The target is a DUF488 domain-containing protein from Microbacterium.

Target sequence: MIGIGYEGLSGDQLVASLKAEGIEVLVDVRLTPLSRKPGLSKRALSAALTAAGIRYVHDRRLGNPKENRSAYADAASEDGVAARARYRELISGGEGADAVRELAALAEEHAVAVLCFEADQTHCHREQVIAAVKEVVTSVLV

Starting antibody Fv, numbered sequentially along each chain: VH: QVQLVQSGAEVKKPGSSVKVSCKASGGDFKRLRISWVRQAPGQGLEWMGGIALNLDVTNYAQKFQGRVTITADESSAYMELSSLRSEDTAVYYCATAEGKEYRGTFEYWGQGTLVTVSS VL: DIQMTQSPSTLSASVGDRVTITCRASQNISDYLAWYQQKPGKAPNLLIYKASNLHTGVPSRFSGSGSGTEFTLTISSLQPDDLATYYCQQYYRGSTFGQGTKVEVK

Structure prediction before any mutation:
Amino acid sequence: MIGIGYEGLSGDQLVASLKAEGIEVLVDVRLTPLSRKPGLSKRALSAALTAAGIRYVHDRRLGNPKENRSAYADAASEDGVAARARYRELISGGEGADAVRELAALAEEHAVAVLCFEADQTHCHREQVIAAVKEVVTSVLV
Amino acid sequence: QVQLVQSGAEVKKPGSSVKVSCKASGGDFKRLRISWVRQAPGQGLEWMGGIALNLDVTNYAQKFQGRVTITADESSAYMELSSLRSEDTAVYYCATAEGKEYRGTFEYWGQGTLVTVSS
Amino acid sequence: DIQMTQSPSTLSASVGDRVTITCRASQNISDYLAWYQQKPGKAPNLLIYKASNLHTGVPSRFSGSGSGTEFTLTISSLQPDDLATYYCQQYYRGSTFGQGTKVEVK
Repeated sequence: MIGIGYEGLSGDQLVASLKAEGIEVLVDVRLTPLSRKPGLSKRALSAALTAAGIRYVHDRRLGNPKENRSAYADAASEDGVAARARYRELISGGEGADAVRELAALAEEHAVAVLCFEADQTHCHREQVIAAVKEVVTSVLV
Repeated sequence: QVQLVQSGAEVKKPGSSVKVSCKASGGDFKRLRISWVRQAPGQGLEWMGGIALNLDVTNYAQKFQGRVTITADESSAYMELSSLRSEDTAVYYCATAEGKEYRGTFEYWGQGTLVTVSS
Repeated sequence: DIQMTQSPSTLSASVGDRVTITCRASQNISDYLAWYQQKPGKAPNLLIYKASNLHTGVPSRFSGSGSGTEFTLTISSLQPDDLATYYCQQYYRGSTFGQGTKVEVK
């Protein structure tokens, strides 16, 4: 399972990167999969991935609320630490926890990439999604 | 069908480390879980740990935590055991299963690798 | 770790006998229990998975039963080829083997 950000990429470049990595399923964890870039909205991205033989899944249960995003730019700041703690709590229970378990099951069967905007994974909630999935699998792994 | 082929027998001194390889073929390697199981002479089977290749996550038996490291590349898994003692003399197996139904069992086994630890 | 206790440790029986081996888990493992046969100098072979499902190619004289904490492997009519050591494995959380049951033919 890998993370990928579309910052600095066109839709075509994103699809090419996913093909180069052998990705079978792209899981979009943007709360609102809208983009001003051509080819990076939910509908356009889904169509391009389908044409490339890659399955597209959008899971808003794993989205980061808009008000919680800007603090991710500085991981070391008090606001950055607090924002990450809020998101961790959000995906630790309820629908978020269900989404993490479903993603873990999917990643055991397929080559999965987790998508959000930021090129730097340390500036995006996708790093925490990936970590949560790995924790679920590790606890029972044989 | 999955086939597992292990590296050859090794003789090691106490305090050293050993790294055993396990090459998989004939299946979808990325979807496999590879476990390592050892058996000392005349003794039972001992699960040491395993790796989920799609996620690159590991789990270790408590007894081996801190001494064992399991890794993988595109077609092989590796088990490294450090700070070897004479009681680590054993045959080391890699094992896996193919498909969701058998996951967690050991449907396919490597041929085993004898590691002898002697001073 | 989940402990697996297997009994008996050694079993001596005649060809044609019904043989029963038991395995107990220290906590509920549902049906995540497998049985293996191992002959001297060889890797183990899978016999039973998910407590009661016969692996492909295993003779029908082998059967498994149980769930939760108590499990049995039964050989309905012991054959000379069944001389081996038998292990149970839990795979509910990590993995643990029972200590083994050596079956000797009289």

All structures and binding effects described here are computed, and none has been measured.

## Round 1: heavy-chain 55, light-chain 91 and 92

Heavy-chain Leu55Met is combined with light-chain Tyr91Glu and Tyr92Asn. In the starting design, Leu55 of CDR-H2 rests against target Met1, Ala107 and Val137, while the CDR-L3 tyrosines only graze target Val142 and Val140, respectively.

The variant performs on a par with the parent sequence in silico and is not retained. Methionine, also flexible and hydrophobic, keeps leucine's partners, and the light-chain replacements remain peripheral. Heavy-chain Ser35 gains a hydrogen bond to the target Val142 backbone, and heavy-chain Arg33 fits closer to target Glu108, without a net benefit.

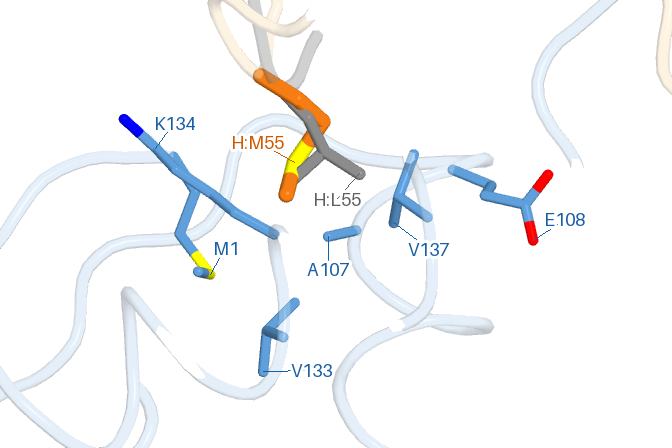
Heavy-chain Leu55Met among target residues including Met1, Ala107 and Val137, with the old side chain in gray, the new one in orange and the target in blue. The close-ups each come from a single predicted structure, whose polar contacts are dashed; the discussion ignores those that don't recur across predictions.

## Round 2: light-chain 91

Light-chain Tyr91Val is tested alone, replacing the ring that skims target Val142.

The calculation is indifferent, so the parent sequence stands. Valine makes firmer contact with Val142, and the heavy-chain gains of round 1 recur, but heavy-chain Arg103 loses its salt bridge to target Glu109. These changes may offset each other.

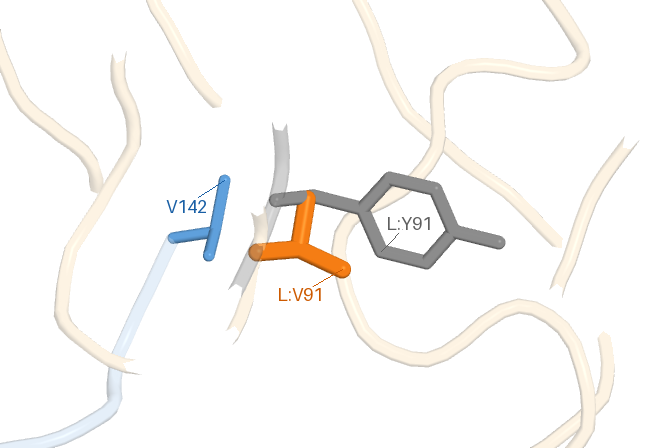
Light-chain Tyr91Val beside target Val142.

## Round 3: heavy-chain 54

Heavy-chain Asn54Arg alters a CDR-H2 residue that hydrogen bonds to the backbone of target Met1 and Ala107.

This variant outperforms the parent sequence in silico and replaces it. Arg54 lies along target Glu108, Glu109 and His110 and hydrogen bonds to the Glu108 backbone. A long, positive side chain plausibly suits this acidic helix end, although it forms no salt bridge itself. Heavy-chain Arg31 switches its salt bridge from target Glu24 to Glu109, and heavy-chain Val57 reaches target Thr138, while heavy-chain Ala52 and Asn59 lose interactions with target Leu141.

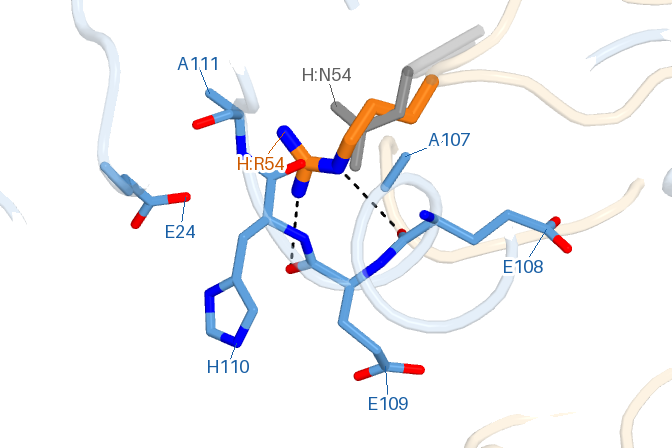
Heavy-chain Asn54Arg near target residues including Glu108, Glu109 and His110.

## Round 4: heavy-chain 31

Heavy-chain Arg31Tyr replaces a CDR-H1 arginine that engages target Glu109 through a salt bridge, a hydrogen bond to its backbone and close packing.

The calculation strongly disfavors the mutation, and it is dropped. Tyr31 finds no lasting partner on the target. A neutral, rigid ring probably cannot supply the charge and reach that Glu109 calls for.

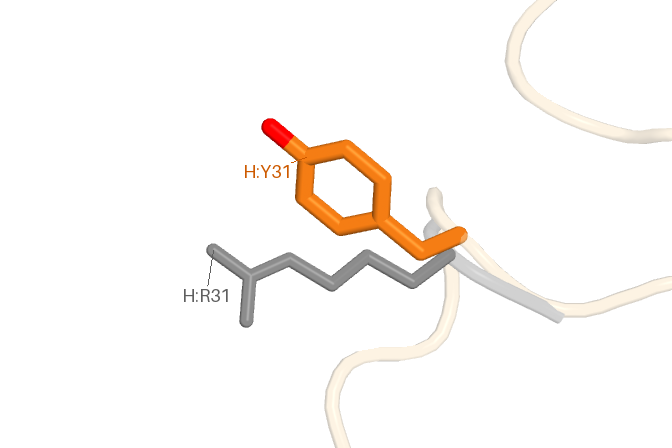
Heavy-chain Arg31Tyr, with the old binder superimposed on the new pose and no target residue near enough to draw.

## Round 5: heavy-chain 103

In CDR-H3, heavy-chain Arg103Met changes a residue that leans on target Glu108 and forms salt bridges with Glu108 and Glu109.

The variant underperforms by a wide margin in silico and is discarded. Met103 only brushes target Glu108 and Val140. Because methionine keeps much of arginine's length, the missing charge is the likely cause.

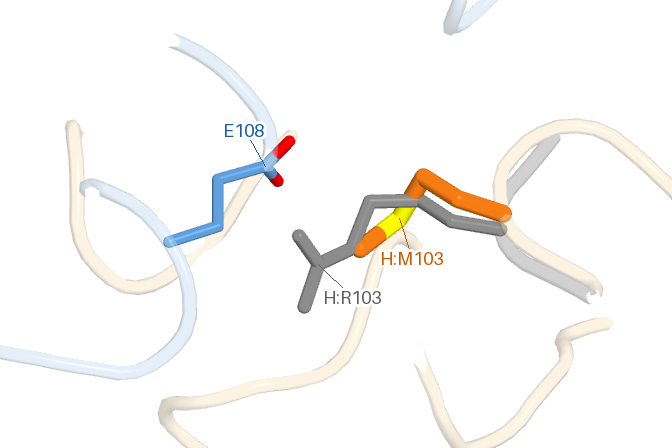
Heavy-chain Arg103Met near target Glu108, with the old binder superimposed on the new pose.

## Round 6: heavy-chain 33

Heavy-chain Arg33Ile affects a CDR-H1 residue that pairs with the charge of target Glu108 and lies against target Leu141.

Isoleucine is heavily disfavored by the calculation, and Arg33 stays. The complex cannot be modelled reliably, so no new contacts can be assigned. Arginine presumably serves both the acidic and the hydrophobic neighbor, which a short, nonpolar side chain cannot do.

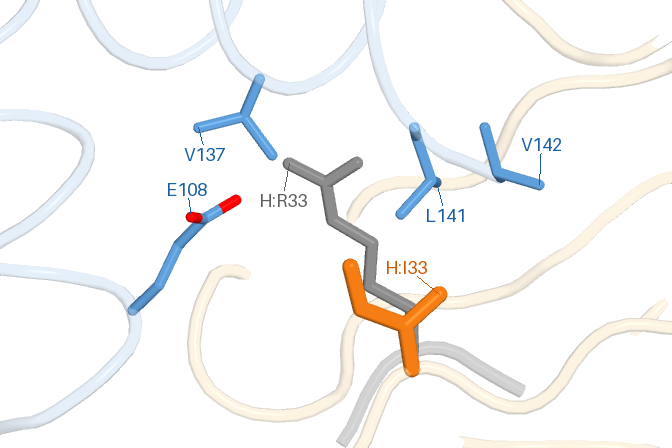
Heavy-chain Arg33Ile with target Glu108, Val137, Leu141 and Val142.

## Round 7: heavy-chain 31, light-chain 91 and 92

Heavy-chain Arg31Leu accompanies light-chain Tyr91Val and Tyr92Trp. Arg31 holds target Glu109, whereas the tyrosines have only glancing contacts, Tyr91 with target Val140 and Val142 and Tyr92 with target Ser139 and Val140.

In silico, the combination underperforms the parent sequence, which is kept. Leu31 scarcely reaches Glu109, Val91 settles against Val142, and Trp92 stays marginal. Heavy-chain Arg103 also loses its bridge to Glu109, and heavy-chain Arg54 its hydrogen bond to target Glu108. Heavy-chain contacts gained by Lys100 with Glu109, and by Ala52 and Asn59 with target Leu141, do not compensate. Removing Arg31 is the likeliest cause given round 4, though it is not isolated here.

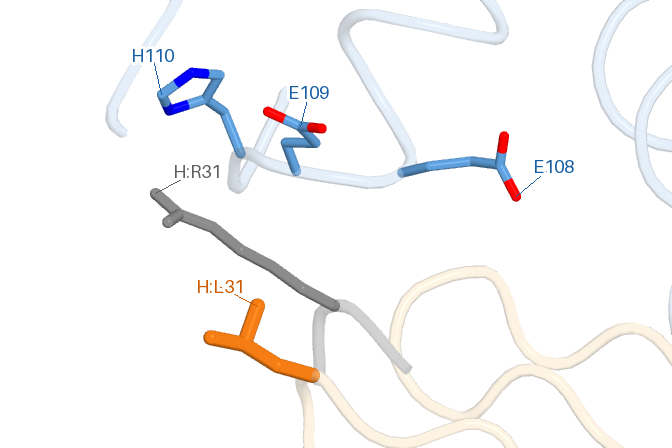
Heavy-chain Arg31Leu near target Glu108, Glu109 and His110.

## Round 8: heavy-chain 52

Heavy-chain Ala52Leu enlarges a CDR-H2 residue in faint contact with target Glu108 and Val137.

The calculation disfavors it sharply, and alanine is retained. No dependable binding pose emerges. One reading is that there is little room here, so a larger side chain displaces the surrounding contacts.

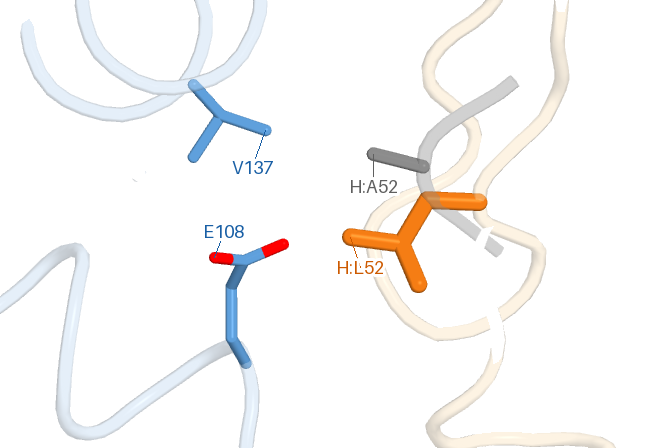
Heavy-chain Ala52Leu with target Glu108 and Val137.

## Round 9: heavy-chain 58

Heavy-chain Thr58Ser removes a methyl group from a CDR-H2 residue that just grazes target Thr138.

The computed result is essentially unchanged, as is the parent sequence. Serine keeps the same light contact, suggesting that the methyl group contributes little.

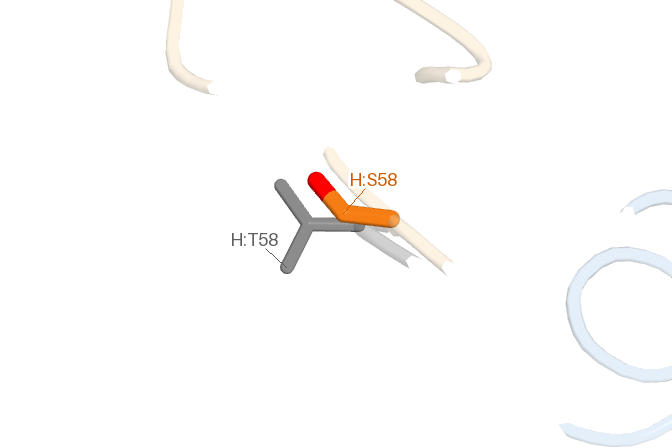
Heavy-chain Thr58Ser, with no target residue close enough to show.

## Round 10: heavy-chain 30 and 55, light-chain 92

Heavy-chain Lys30Arg and Leu55Trp are introduced with light-chain Tyr92Val. Leu55 nestles against target Ala107, Glu108 and Val137. Lys30 lightly touches Glu108, and Tyr92 skims target Ser139 and Val140.

This set greatly underperforms in silico and is abandoned. The model gives no trustworthy placement of the antibody. Tryptophan may be too bulky for a site that accepted methionine in round 1, but the other mutations cannot be excluded.

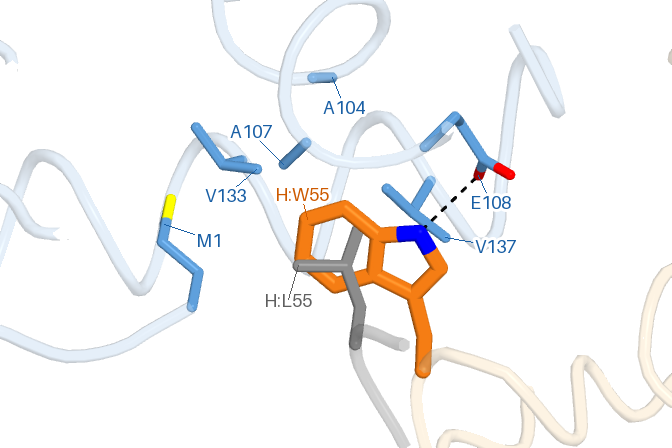
Heavy-chain Leu55Trp among target residues including Met1, Ala107, Glu108 and Val137.

## Round 11: heavy-chain 100, light-chain 55 and 93

Heavy-chain Lys100Arg in CDR-H3 joins light-chain His55Asp in CDR-L2 and Arg93Glu in CDR-L3. Lys100 brushes target Ala105 and Glu109, Arg93 brushes target Ser139, and His55 has no stable target contact.

The calculation favors the variant, and all three mutations enter the parent sequence. The new side chains remain peripheral: Arg100 grazes Ala105, Glu93 grazes Ser139 and Val140, and Asp55 stays clear of the target. Light-chain Gly94 gains a main-chain hydrogen bond with target Val140, and heavy-chain Ala52 and Asn59 recover their interactions with target Leu141. Heavy-chain Arg33 and Val57 lose contact with Leu141 and Thr138, respectively. The benefit may come indirectly from reseating the target's terminal residues, and no single mutation can be credited.

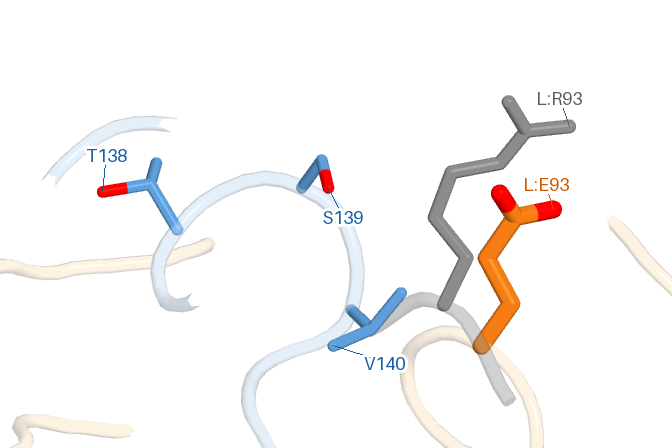
Light-chain Arg93Glu near target Thr138, Ser139 and Val140.

## Round 12: light-chain 30

Light-chain Ser30Lys adds a charge at a CDR-L1 position with no persistent target contact.

It is neither favored nor disfavored by the calculation and is not carried forward. Lysine also finds no partner, probably because the position lies outside the interface.

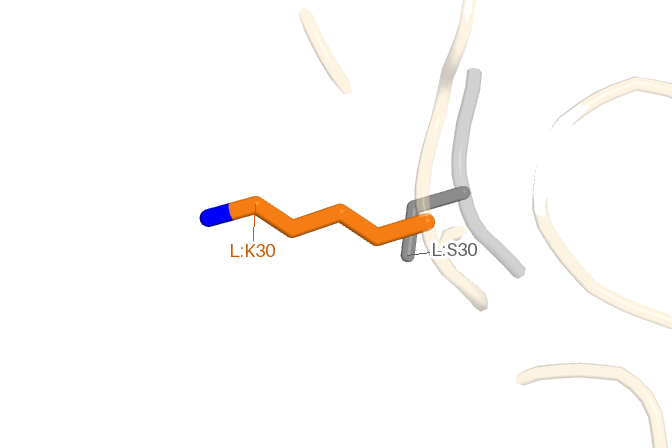
Light-chain Ser30Lys, with no target residue within drawing distance.

## Round 13: heavy-chain 59

Heavy-chain Asn59Ile replaces a CDR-H2 residue that hydrogen bonds to the backbone of target Thr138 and Leu141 and sits against Leu141.

The mutant underperforms in silico, so asparagine remains. Ile59 touches Thr138, but its side chain cannot hydrogen bond. Heavy-chain Ala52 loses Leu141, and heavy-chain Phe106 and light-chain Tyr91 lose target Val142, suggesting that the amide helps position the target's tail.

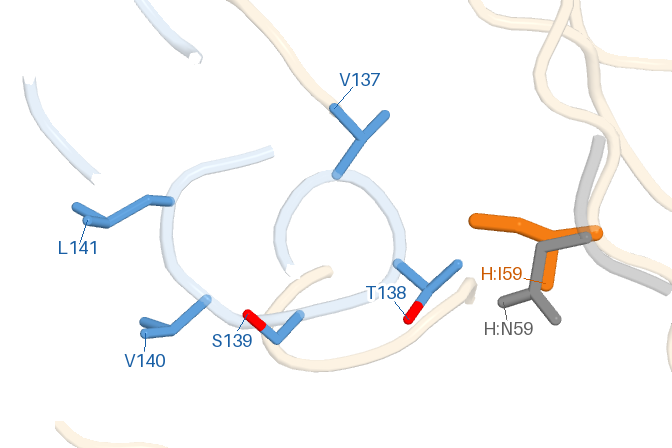
Heavy-chain Asn59Ile beside target residues Val137 through Leu141.

## Round 14: heavy-chain 50 and 52, light-chain 94

Heavy-chain Gly50Asp and Ala52Ile are combined with light-chain Gly94His. Gly50 grazes target Leu141, Ala52 rests against it, and Gly94 shares a main-chain hydrogen bond with target Val140.

The calculation strongly disfavors this combination, leaving the parent sequence in place. Asp50 has no consistent target contact, Ile52 meets target Glu108 and Val137 instead of Leu141, and His94 only skims target Thr138. Light-chain Tyr32 and Tyr92 pick up Val140, but heavy-chain Asn59 loses its bond to Leu141 and heavy-chain Leu55 loses target Met1 and Glu108. Crowding at position 52 would agree with round 8, although the mutations are not separated.

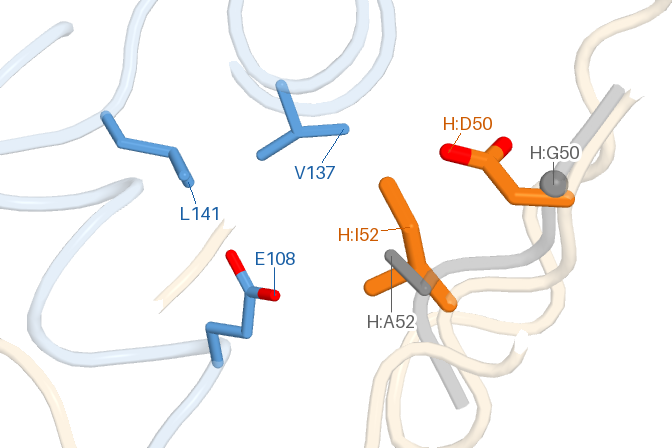
Heavy-chain Ala52Ile and Gly50Asp with target Glu108, Val137 and Leu141.

## Round 15: light-chain 94

Light-chain Gly94Lys changes only the CDR-L3 glycine whose main chain bonds to target Val140.

Lysine outperforms glycine in silico and is adopted. It gives up that bond and merely brushes target Val142, but neighboring light-chain Ser95 gains a main-chain hydrogen bond with Val142. Heavy-chain Arg33 and Trp47 close against target Leu141, while heavy-chain Phe106 loses Val142 and heavy-chain Leu55 loses target Glu108 and Val133. The gain may reflect a shift of the loop and the target's tail, since lysine's own contacts do not explain it.

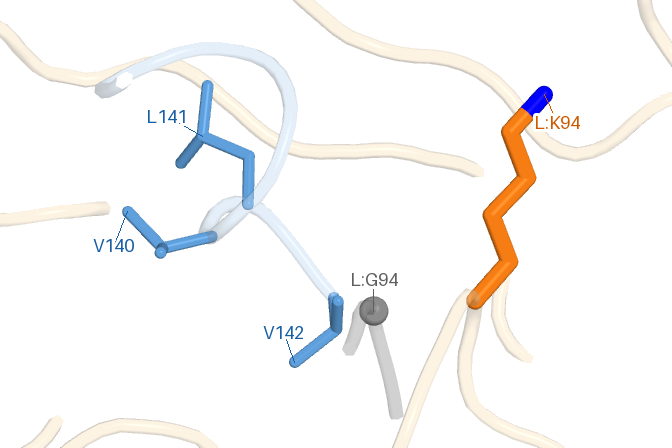
Light-chain Gly94Lys near target Val140, Leu141 and Val142.

## Final design and target preferences

The best design carries heavy-chain Asn54Arg and Lys100Arg with light-chain His55Asp, Arg93Glu and Gly94Lys. It far outperforms the starting design in silico, and its interface is predicted with confidence.

Final sequence: VH: QVQLVQSGAEVKKPGSSVKVSCKASGGDFKRLRISWVRQAPGQGLEWMGGIALRLDVTNYAQKFQGRVTITADESSAYMELSSLRSEDTAVYYCATAEGREYRGTFEYWGQGTLVTVSS VL: DIQMTQSPSTLSASVGDRVTITCRASQNISDYLAWYQQKPGKAPNLLIYKASNLDTGVPSRFSGSGSGTEFTLTISSLQPDDLATYYCQQYYEKSTFGQGTKVEVK

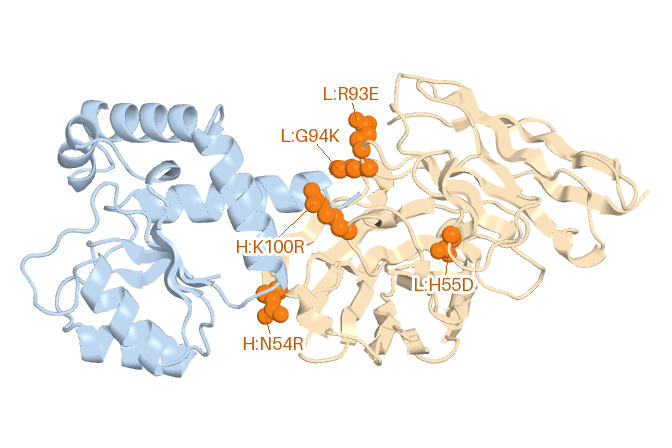
The whole final complex, with the target in pale blue, the binder in pale orange and side chains that differ from the start as orange spheres.

The predictions favor arginines around the target's acidic helix end. Heavy-chain Arg31 pairs with target Glu109, Arg33 pairs with Glu108, and Arg54 hydrogen bonds to the backbone of both. Heavy-chain Arg103 is also worth keeping, although its earlier salt bridges are not evident in the final model. Every tested uncharged replacement at heavy-chain 31, 33 or 103 belongs to a disfavored variant.

The hydrophobic surface formed by target Met1, Ala107 and Val137 is predicted to suit medium-sized nonpolar residues, here heavy-chain Leu55 and Val57. Target Leu141 and Val142 take packing from heavy-chain framework Trp47 and backbone hydrogen bonds from heavy-chain Asn59 and light-chain Ser95, with lysine preferred to glycine at light-chain 94.

The calculations argue against enlarging heavy-chain Ala52, making heavy-chain 59 nonpolar and, less certainly, placing a bulky ring at heavy-chain 55. The single mutations tested at heavy-chain 58 and light-chain 30 and 91 make little predicted difference.